Editing a nanobody against a bacterial ABM domain-containing protein

The target, a bacterial ABM domain-containing protein: MEHKVFVYVWEFIVKRAKQKDFEKAYGPQGEWVKLFSQGKGYLGTELHQDQVNPRRYITIDYWRSRQDRDTFRSTFAHEFQRLDALCESFTVQEKFLGDFDCFTNRLPSCQ

The starting nanobody, numbered sequentially along its chain: DVQLQASGGGSVQAGGSLRLSCVASQNVFSNNPAGWYRQVPGSQRERVALIDGDEAYYAGSVEGRFTISRDNAKNSIYLQMNNLKPEDSAVYYCRAAAEEIYWGQGTQVTVSS

Structure prediction before any mutation:
């Protein structure tokens, strides 16, 4: 079975002293996942830590469609911006790497 | 309600400089993280510079060329942009992250080769 889902990819360089806070907030049981889970069409998030630079992380957020993500961003705009502001101090750098169509034979699990 | 007014954008040749200013209607910058973001058409708004306490942080693509500063007496932050490149062309927005999130209206920077 083939599924087409939409993904958004961010790169972060995390402050040395804030790695635990970052992993807690951005991890699979963190505040971002709790917020996204309120959005219709949210499928899941992966947090990846770079094997060479352990302060470098990639997040991949999975959505059923771009429209569902756009609707989530509109509906929960205030909550999103509030959490983003609280997390802003964790990172040295933040970079949007892109959005993608993800063609897959599996769906990410949701929690 | 707090309003942020961004200014200082314009057109320059590659290698040139611009200084962006952002004035807040209330004292919002002195005790809160504040920064500059930019948006290129077709992409997400991304952080270019952040001032948080006494420390400044920069996107890798602008480090060494851009400097953020704050003047609490004038309720202002600034972005000095040197050695500008065509890829720096974007709408630049200032932001303050207090109890609420405040954005400036944006100022266009256009760098021609």
């Amino acid at each position: 079975m083939e599924h087409k889902v939409f993904v958004y990819v961010w790169e972060f360089i995390v402050k040395r002293a804030k790695q635990k806070d970052f992993e807690k907030a951005y991890g699979p049981q963190g505040e971002w996942v709790k917020l996204f889970s309120q959005g219709k069409g949210y499928l899941g998030t992966e947090l990846h830590q770079d094997q060479v630079n352990p302060r470098r992380y990639i997040t991949i957020d999975y959505w059923r469609s771009r429209q569902d993500r756009d609707t989530f961003r509109s509906t929960f705009a205030h909550e999103f911006q509030r959490l983003d502001a609280l997390c802003e101090s964790f990172t040295v750098q933040e970079k949007f790497l892109g959005d993608f169509d993800c063609f897959t034979n599996r769906l990410p699990s949701c929690q | 309600d707090v309003q942020l007014q961004a200014s200082g954008g314009g057109s320059v040749q590659a290698g040139g400089s611009l200084r962006l200013s952002c004035v807040a209607s209330q004292n919002v910058f002195s005790n809160n993280p504040a920064g500059w973001y930019r948006q290129v058409p077709g992409s997400q708004r991304e952080r270019v510079a952040l001032i948080d306490g006494d420390e400044a942080y920069y996107a890798g693509s602008v480090e060494g060329r851009f400097t953020i500063s704050r003047d609490n007496a004038k309720n202002s932050i600034y972005l000095q942009m040197n050695n500008l490149k065509p890829e720096d062309s974007a709408v630049y927005y200032c932001r303050a992250a207090a109890e609420e999130i405040y954005w400036g209206q944006g100022t266009q920077v256009t760098v021609s080769s």

All structures and effects here are computer predictions, and none has been confirmed by experiment.

In which direction does E100I push predicted binding? Upward. The binder's E100, in CDR3, only grazes H78 on a target helix, whereas isoleucine rests against it, probably because a nonpolar side chain suits the face of that ring. The binder's P33, R47 and A97 also gain contacts with target E88. This mutant becomes the current lead.

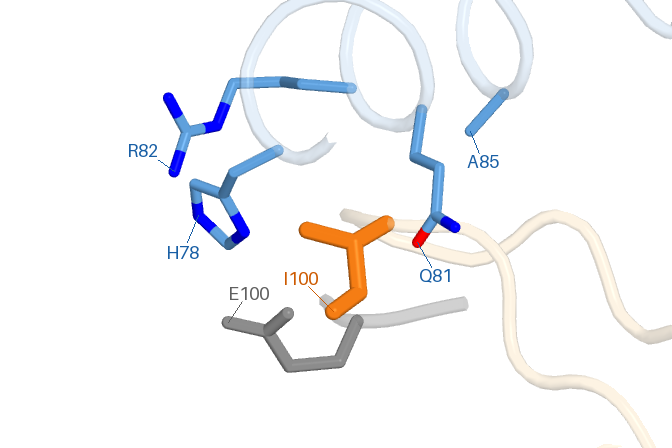
E100I near target H78, Q81, R82 and A85, with the old side chain gray, the new one orange and target residues blue. Only one of the repeated predictions is pictured each time, with dashes for its possible hydrogen bonds; the discussion ignores those that don't recur across predictions.

Is predicted binding impaired by Y57D + E99D? Yes, severely. In the lead, the CDR2 residue Y57 lies against target K15 and V92, while E99 in CDR3 just brushes target R82 and A85. The mutant cannot be placed reliably on the target. Losing the tyrosine's broad ring is a plausible cause, though this pair cannot separate the edits.

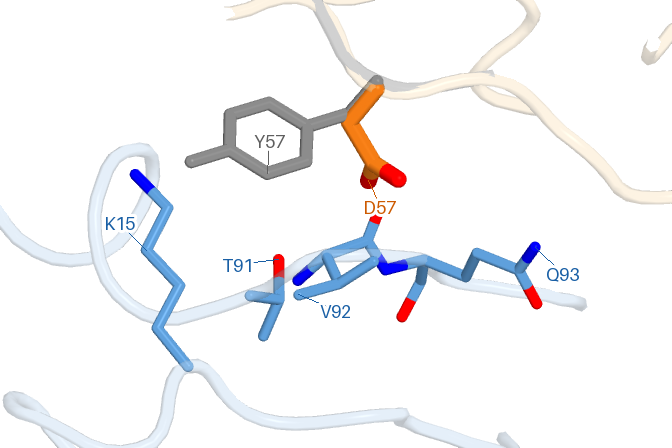
Y57D laid onto the earlier pose, beside target K15, T91, V92 and Q93.

What is the modelled binding outcome of Y57T? Greatly impaired binding. This edit alone leaves no dependable bound arrangement. Threonine is probably too short to replace a ring that covers both target V92 and the hydrocarbon stem of target K15.

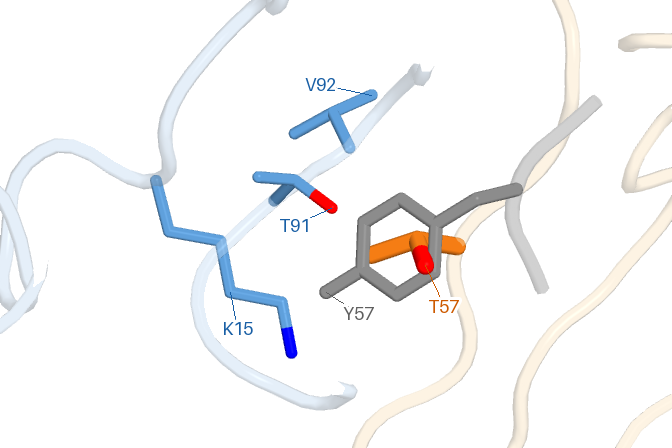
Y57T beside target K15, T91 and V92.

Which way does R95K + E99W move expected binding? Downward. Lysine at CDR3 position 95 keeps arginine's salt bridges to target D84 and E88, and the tryptophan hardly reaches target R82. Elsewhere, the binder's P33 loses touch with target E88, and its I100 with target H78. With the charge pairing intact, suspicion falls on the bulky tryptophan, but neither edit is isolated.

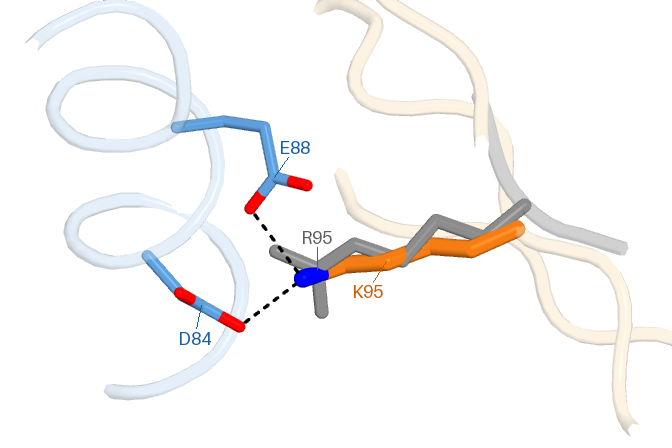
R95K with target D84 and E88.

Does A59L impair computed binding? No, it is roughly preserved. Alanine and leucine at this CDR2 position both merely skim target Q93, so the extra hydrocarbon seems to find little to cover. The current lead keeps A59.

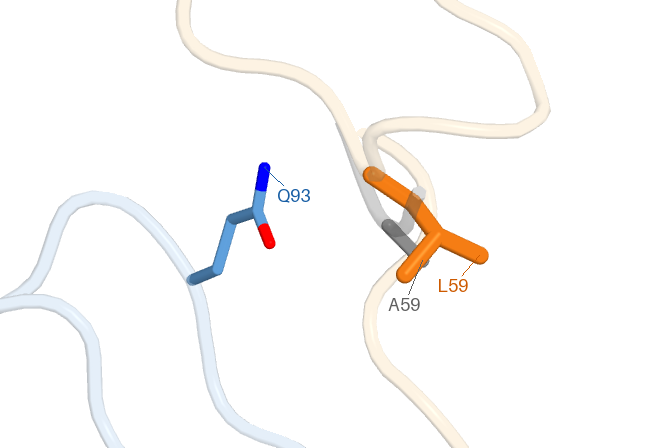
A59L next to target Q93.

How would you characterise the predicted outcome of L50Y + R95T? Binding is badly impaired, and no credible complex emerges. In the lead, L50 in CDR2 sits against target E88, and the binder's R95 forms salt bridges with target D84 and E88. Tyrosine may crowd this acidic spot, and threonine offers it no positive charge. Either could be responsible.

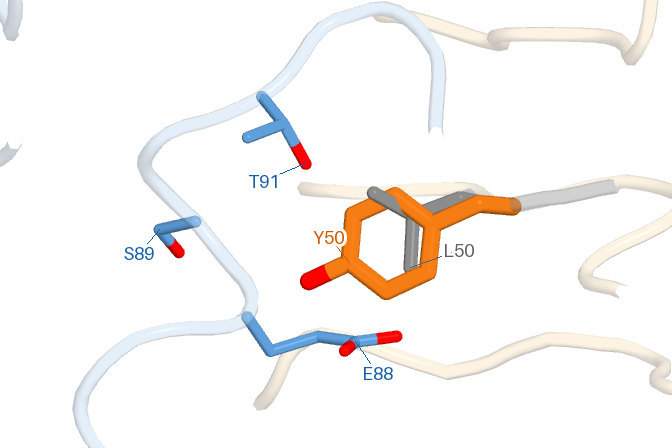
L50Y laid onto the earlier pose, near target E88, S89 and T91.

In which direction does D52N push modelled binding? Sharply downward. The binder's D52, in CDR2, makes a salt bridge with target K15 and a hydrogen bond with target S89. Asparagine is almost the same size and can still form hydrogen bonds, yet the mutant has no trustworthy placement. The negative charge therefore appears to be what matters.

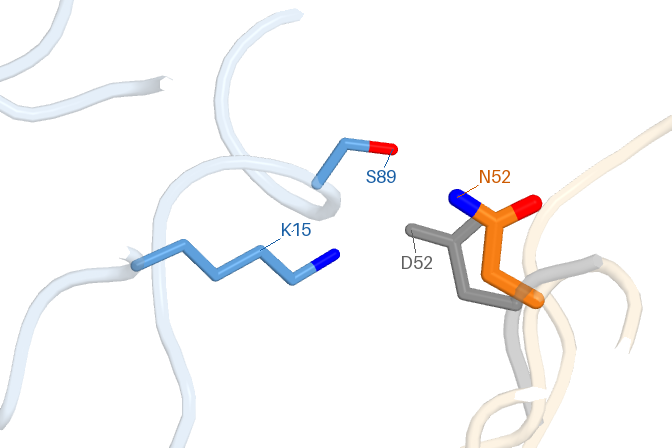
D52N laid onto the earlier pose, beside target K15 and S89.

Is expected binding impaired by P33K + I100L? Yes, heavily. P33 in CDR1 had rested against target E88. The lysine instead forms salt bridges with target D84 and E94 and a backbone hydrogen bond with E94, as the whole binder shifts. Its L100 only grazes target V92, its R47 loses the bond to target E88's backbone and the salt bridge to target E94, and its L50 leaves E88. The new charge pairs apparently cannot make up for the disrupted network.

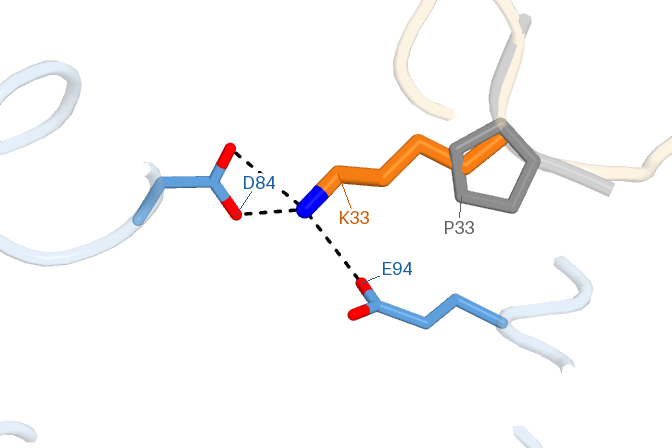
P33K with target D84 and E94, the old binder laid onto the new pose.

Characterise the computed outcome of Y57D + R95G. Binding is greatly impaired, with no reliable bound structure. The mutant gives up both the ring against target K15 and V92 and the positive charge facing target D84 and E88. Since replacing Y57 can be so damaging alone, this says little about glycine itself.

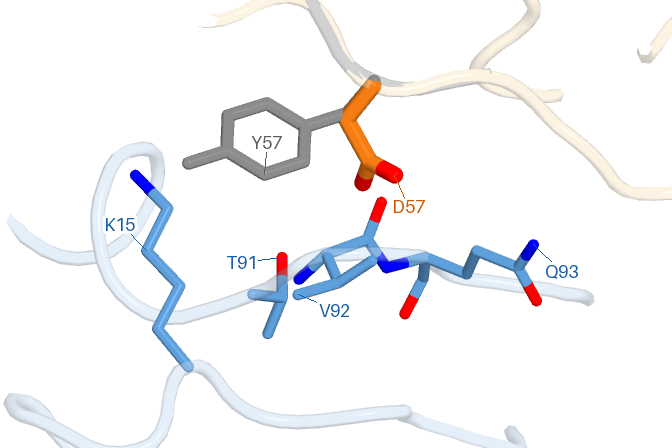
Y57D laid onto the earlier pose, near target K15, T91, V92 and Q93.

Where does I100T + I101A take predicted binding? Upward. Both CDR3 side chains shrink. Position 100 moves from target H78 to R82, and position 101, which had covered target Q81, D84 and A85, keeps only Q81. New hydrogen bonds join the binder's W103 to target Q81, its R95 to target D84's backbone, and its Q44 to target Y8. Smaller residues may let the loop settle closer to the helix, though the credit belongs to the pair. Both edits enter the current lead.

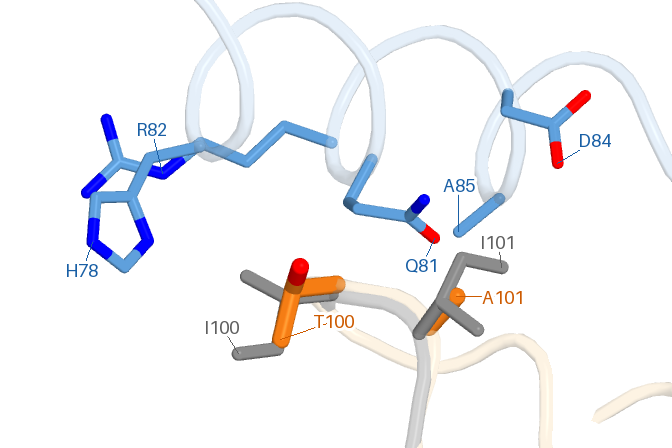
I100T + I101A beside target H78, Q81, R82, D84 and A85.

Does Y57D impair the modelled binding of this lead? Yes, drastically. Aspartate alone is enough to leave the complex without a convincing arrangement. It could in principle pair with target K15, but as with threonine, the missing ring over target K15 and V92 seems decisive.

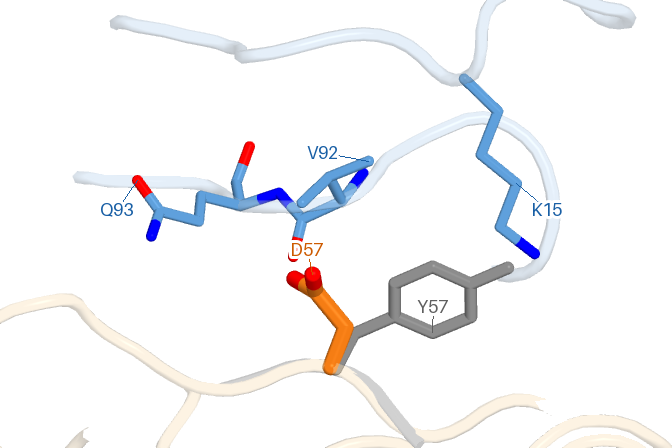
Y57D laid onto the earlier pose, with target K15, V92 and Q93.

What is the expected binding outcome of G53P + R95K? Improved binding. Neither glycine nor proline at CDR2 position 53 holds a lasting contact with the target. The lysine retains the salt bridges to target D84 and E88 and lies against E88, but arginine's bond to D84's backbone goes, as does the bond from binder Q44 to target Y8. These contacts do not explain the gain. Proline may stiffen its loop, but it is not tested alone. The result does suggest that lysine was not the main trouble in R95K + E99W. This mutant becomes the current lead.

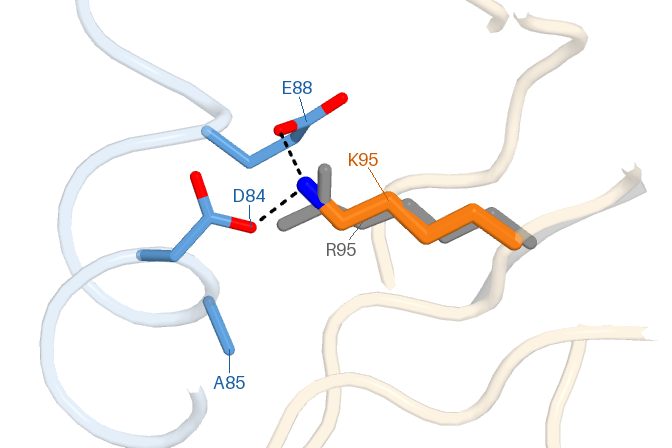
R95K beside target D84, A85 and E88.

In which direction does T100M + A101I push computed binding? Steeply downward. Methionine gives up threonine's contact with target R82 and only brushes target Q81 and A85. Isoleucine covers target Q81, D84 and A85 again, but the backbone hydrogen bond between binder A101 and Q81 disappears, along with binder W103's bond to Q81. The added bulk may hold CDR3 away from the helix.

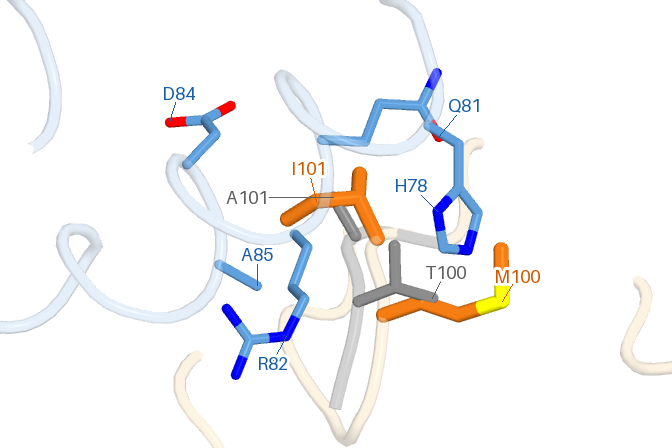
T100M + A101I near target H78, Q81, R82, D84 and A85.

Is predicted binding impaired by P33S + A101V? Yes, it is impaired. Serine keeps proline's contact with target E88. Valine reaches target D84 and A85 but, like isoleucine, forfeits the backbone bond to target Q81. The binder's Y37 gains a hydrogen bond to target E94, while its R47 loses the salt bridge there, its Q44 leaves target W10 and its D52 loses the bond to target S89. Either edit could drive these changes.

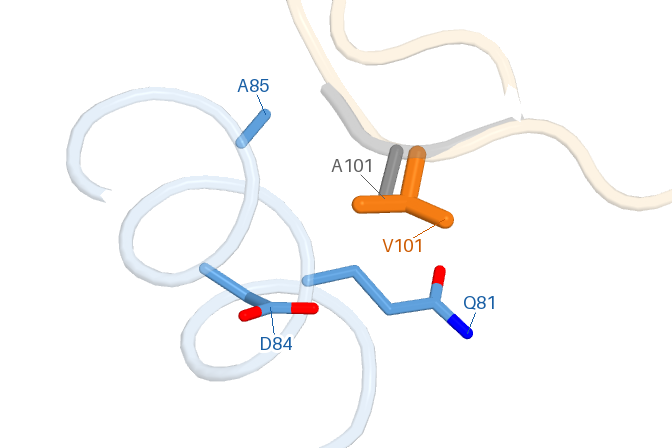
A101V with target Q81, D84 and A85.

How is the modelled outcome of Y57F + A101W best described? As greatly impaired binding. Phenylalanine still covers target K15 and V92. Tryptophan spreads over target Q81, D84 and A85 and forms a hydrogen bond with D84, yet the backbone bond to Q81 is again lost. The binder's Q44 and E46 part from target W10 and F96, and its D52 stays beside target S89 without their hydrogen bond. Bulk at position 101 is a likely culprit, though tyrosine's missing hydroxyl may contribute.

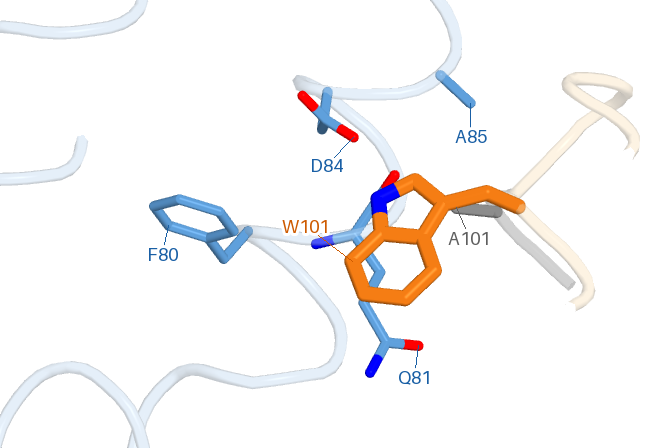
A101W near target F80, Q81, D84 and A85.

Which way does Y57F + Y58A send expected binding? Downward. Phenylalanine now holds target K15 but not V92, and CDR2 position 58 loses its backbone hydrogen bond to Q93 on a target strand. Alanine has the same backbone atoms, so the tyrosine side chain may have helped position them. The binder's P33 gains contact with target S89, but its Q44, E46 and D52 suffer the same losses as in the previous mutant, hinting at a role for the shared Y57F.

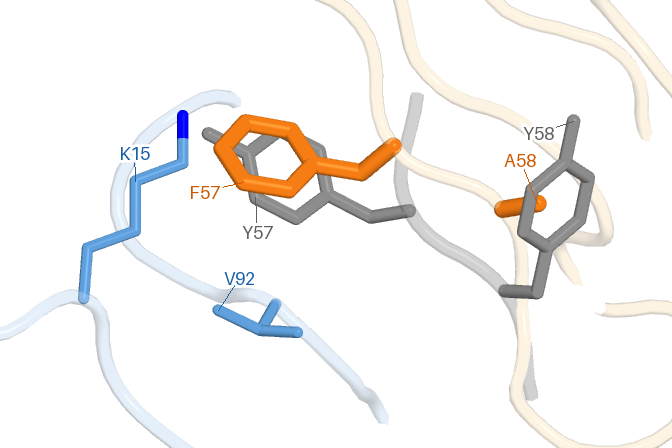
Y57F + Y58A beside target K15 and V92.

The best design overall carries G53P + R95K + E100T + I101A, and is predicted to bind far better than the starting nanobody, with a confidently modelled interface.

Its sequence is: DVQLQASGGGSVQAGGSLRLSCVASQNVFSNNPAGWYRQVPGSQRERVALIDPDEAYYAGSVEGRFTISRDNAKNSIYLQMNNLKPEDSAVYYCKAAAETAYWGQGTQVTVSS

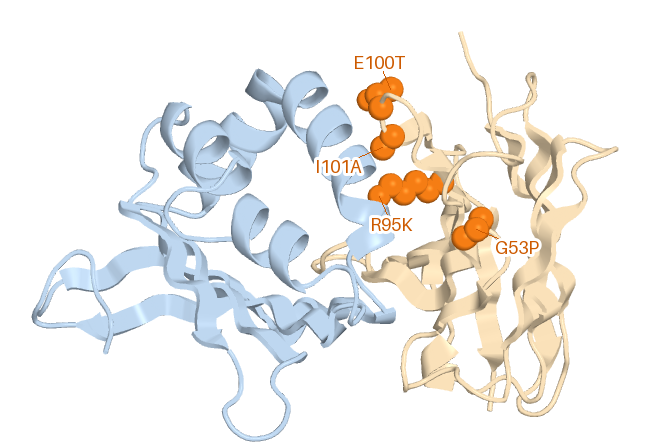
The final complex, with the target pale blue, the binder pale orange and side chains that differ from the start as orange spheres.

For this target, the predictions favor a positive residue, lysine or arginine, at binder position 95, facing target D84 and E88. The binder's P33, Y37, L50 and A97 also gather around E88, while its framework R47 links target E88, T91, V92 and E94, and its Q44 and E46 lie against target F96. The framework residues are never edited, so their value is inferred from contacts alone.

In CDR2, the predictions favor a negative charge at position 52 for target K15, an aromatic ring at 57 over target K15 and V92, with tyrosine the safest choice, and keeping Y58 beside target Q93. In CDR3 they favor the small T100 and A101 together, with the binder's backbone and W103 bonding to target Q81. They argue against neutralising D52, putting a short side chain at 57 or enlarging A101, even when the larger residue touches more of the target.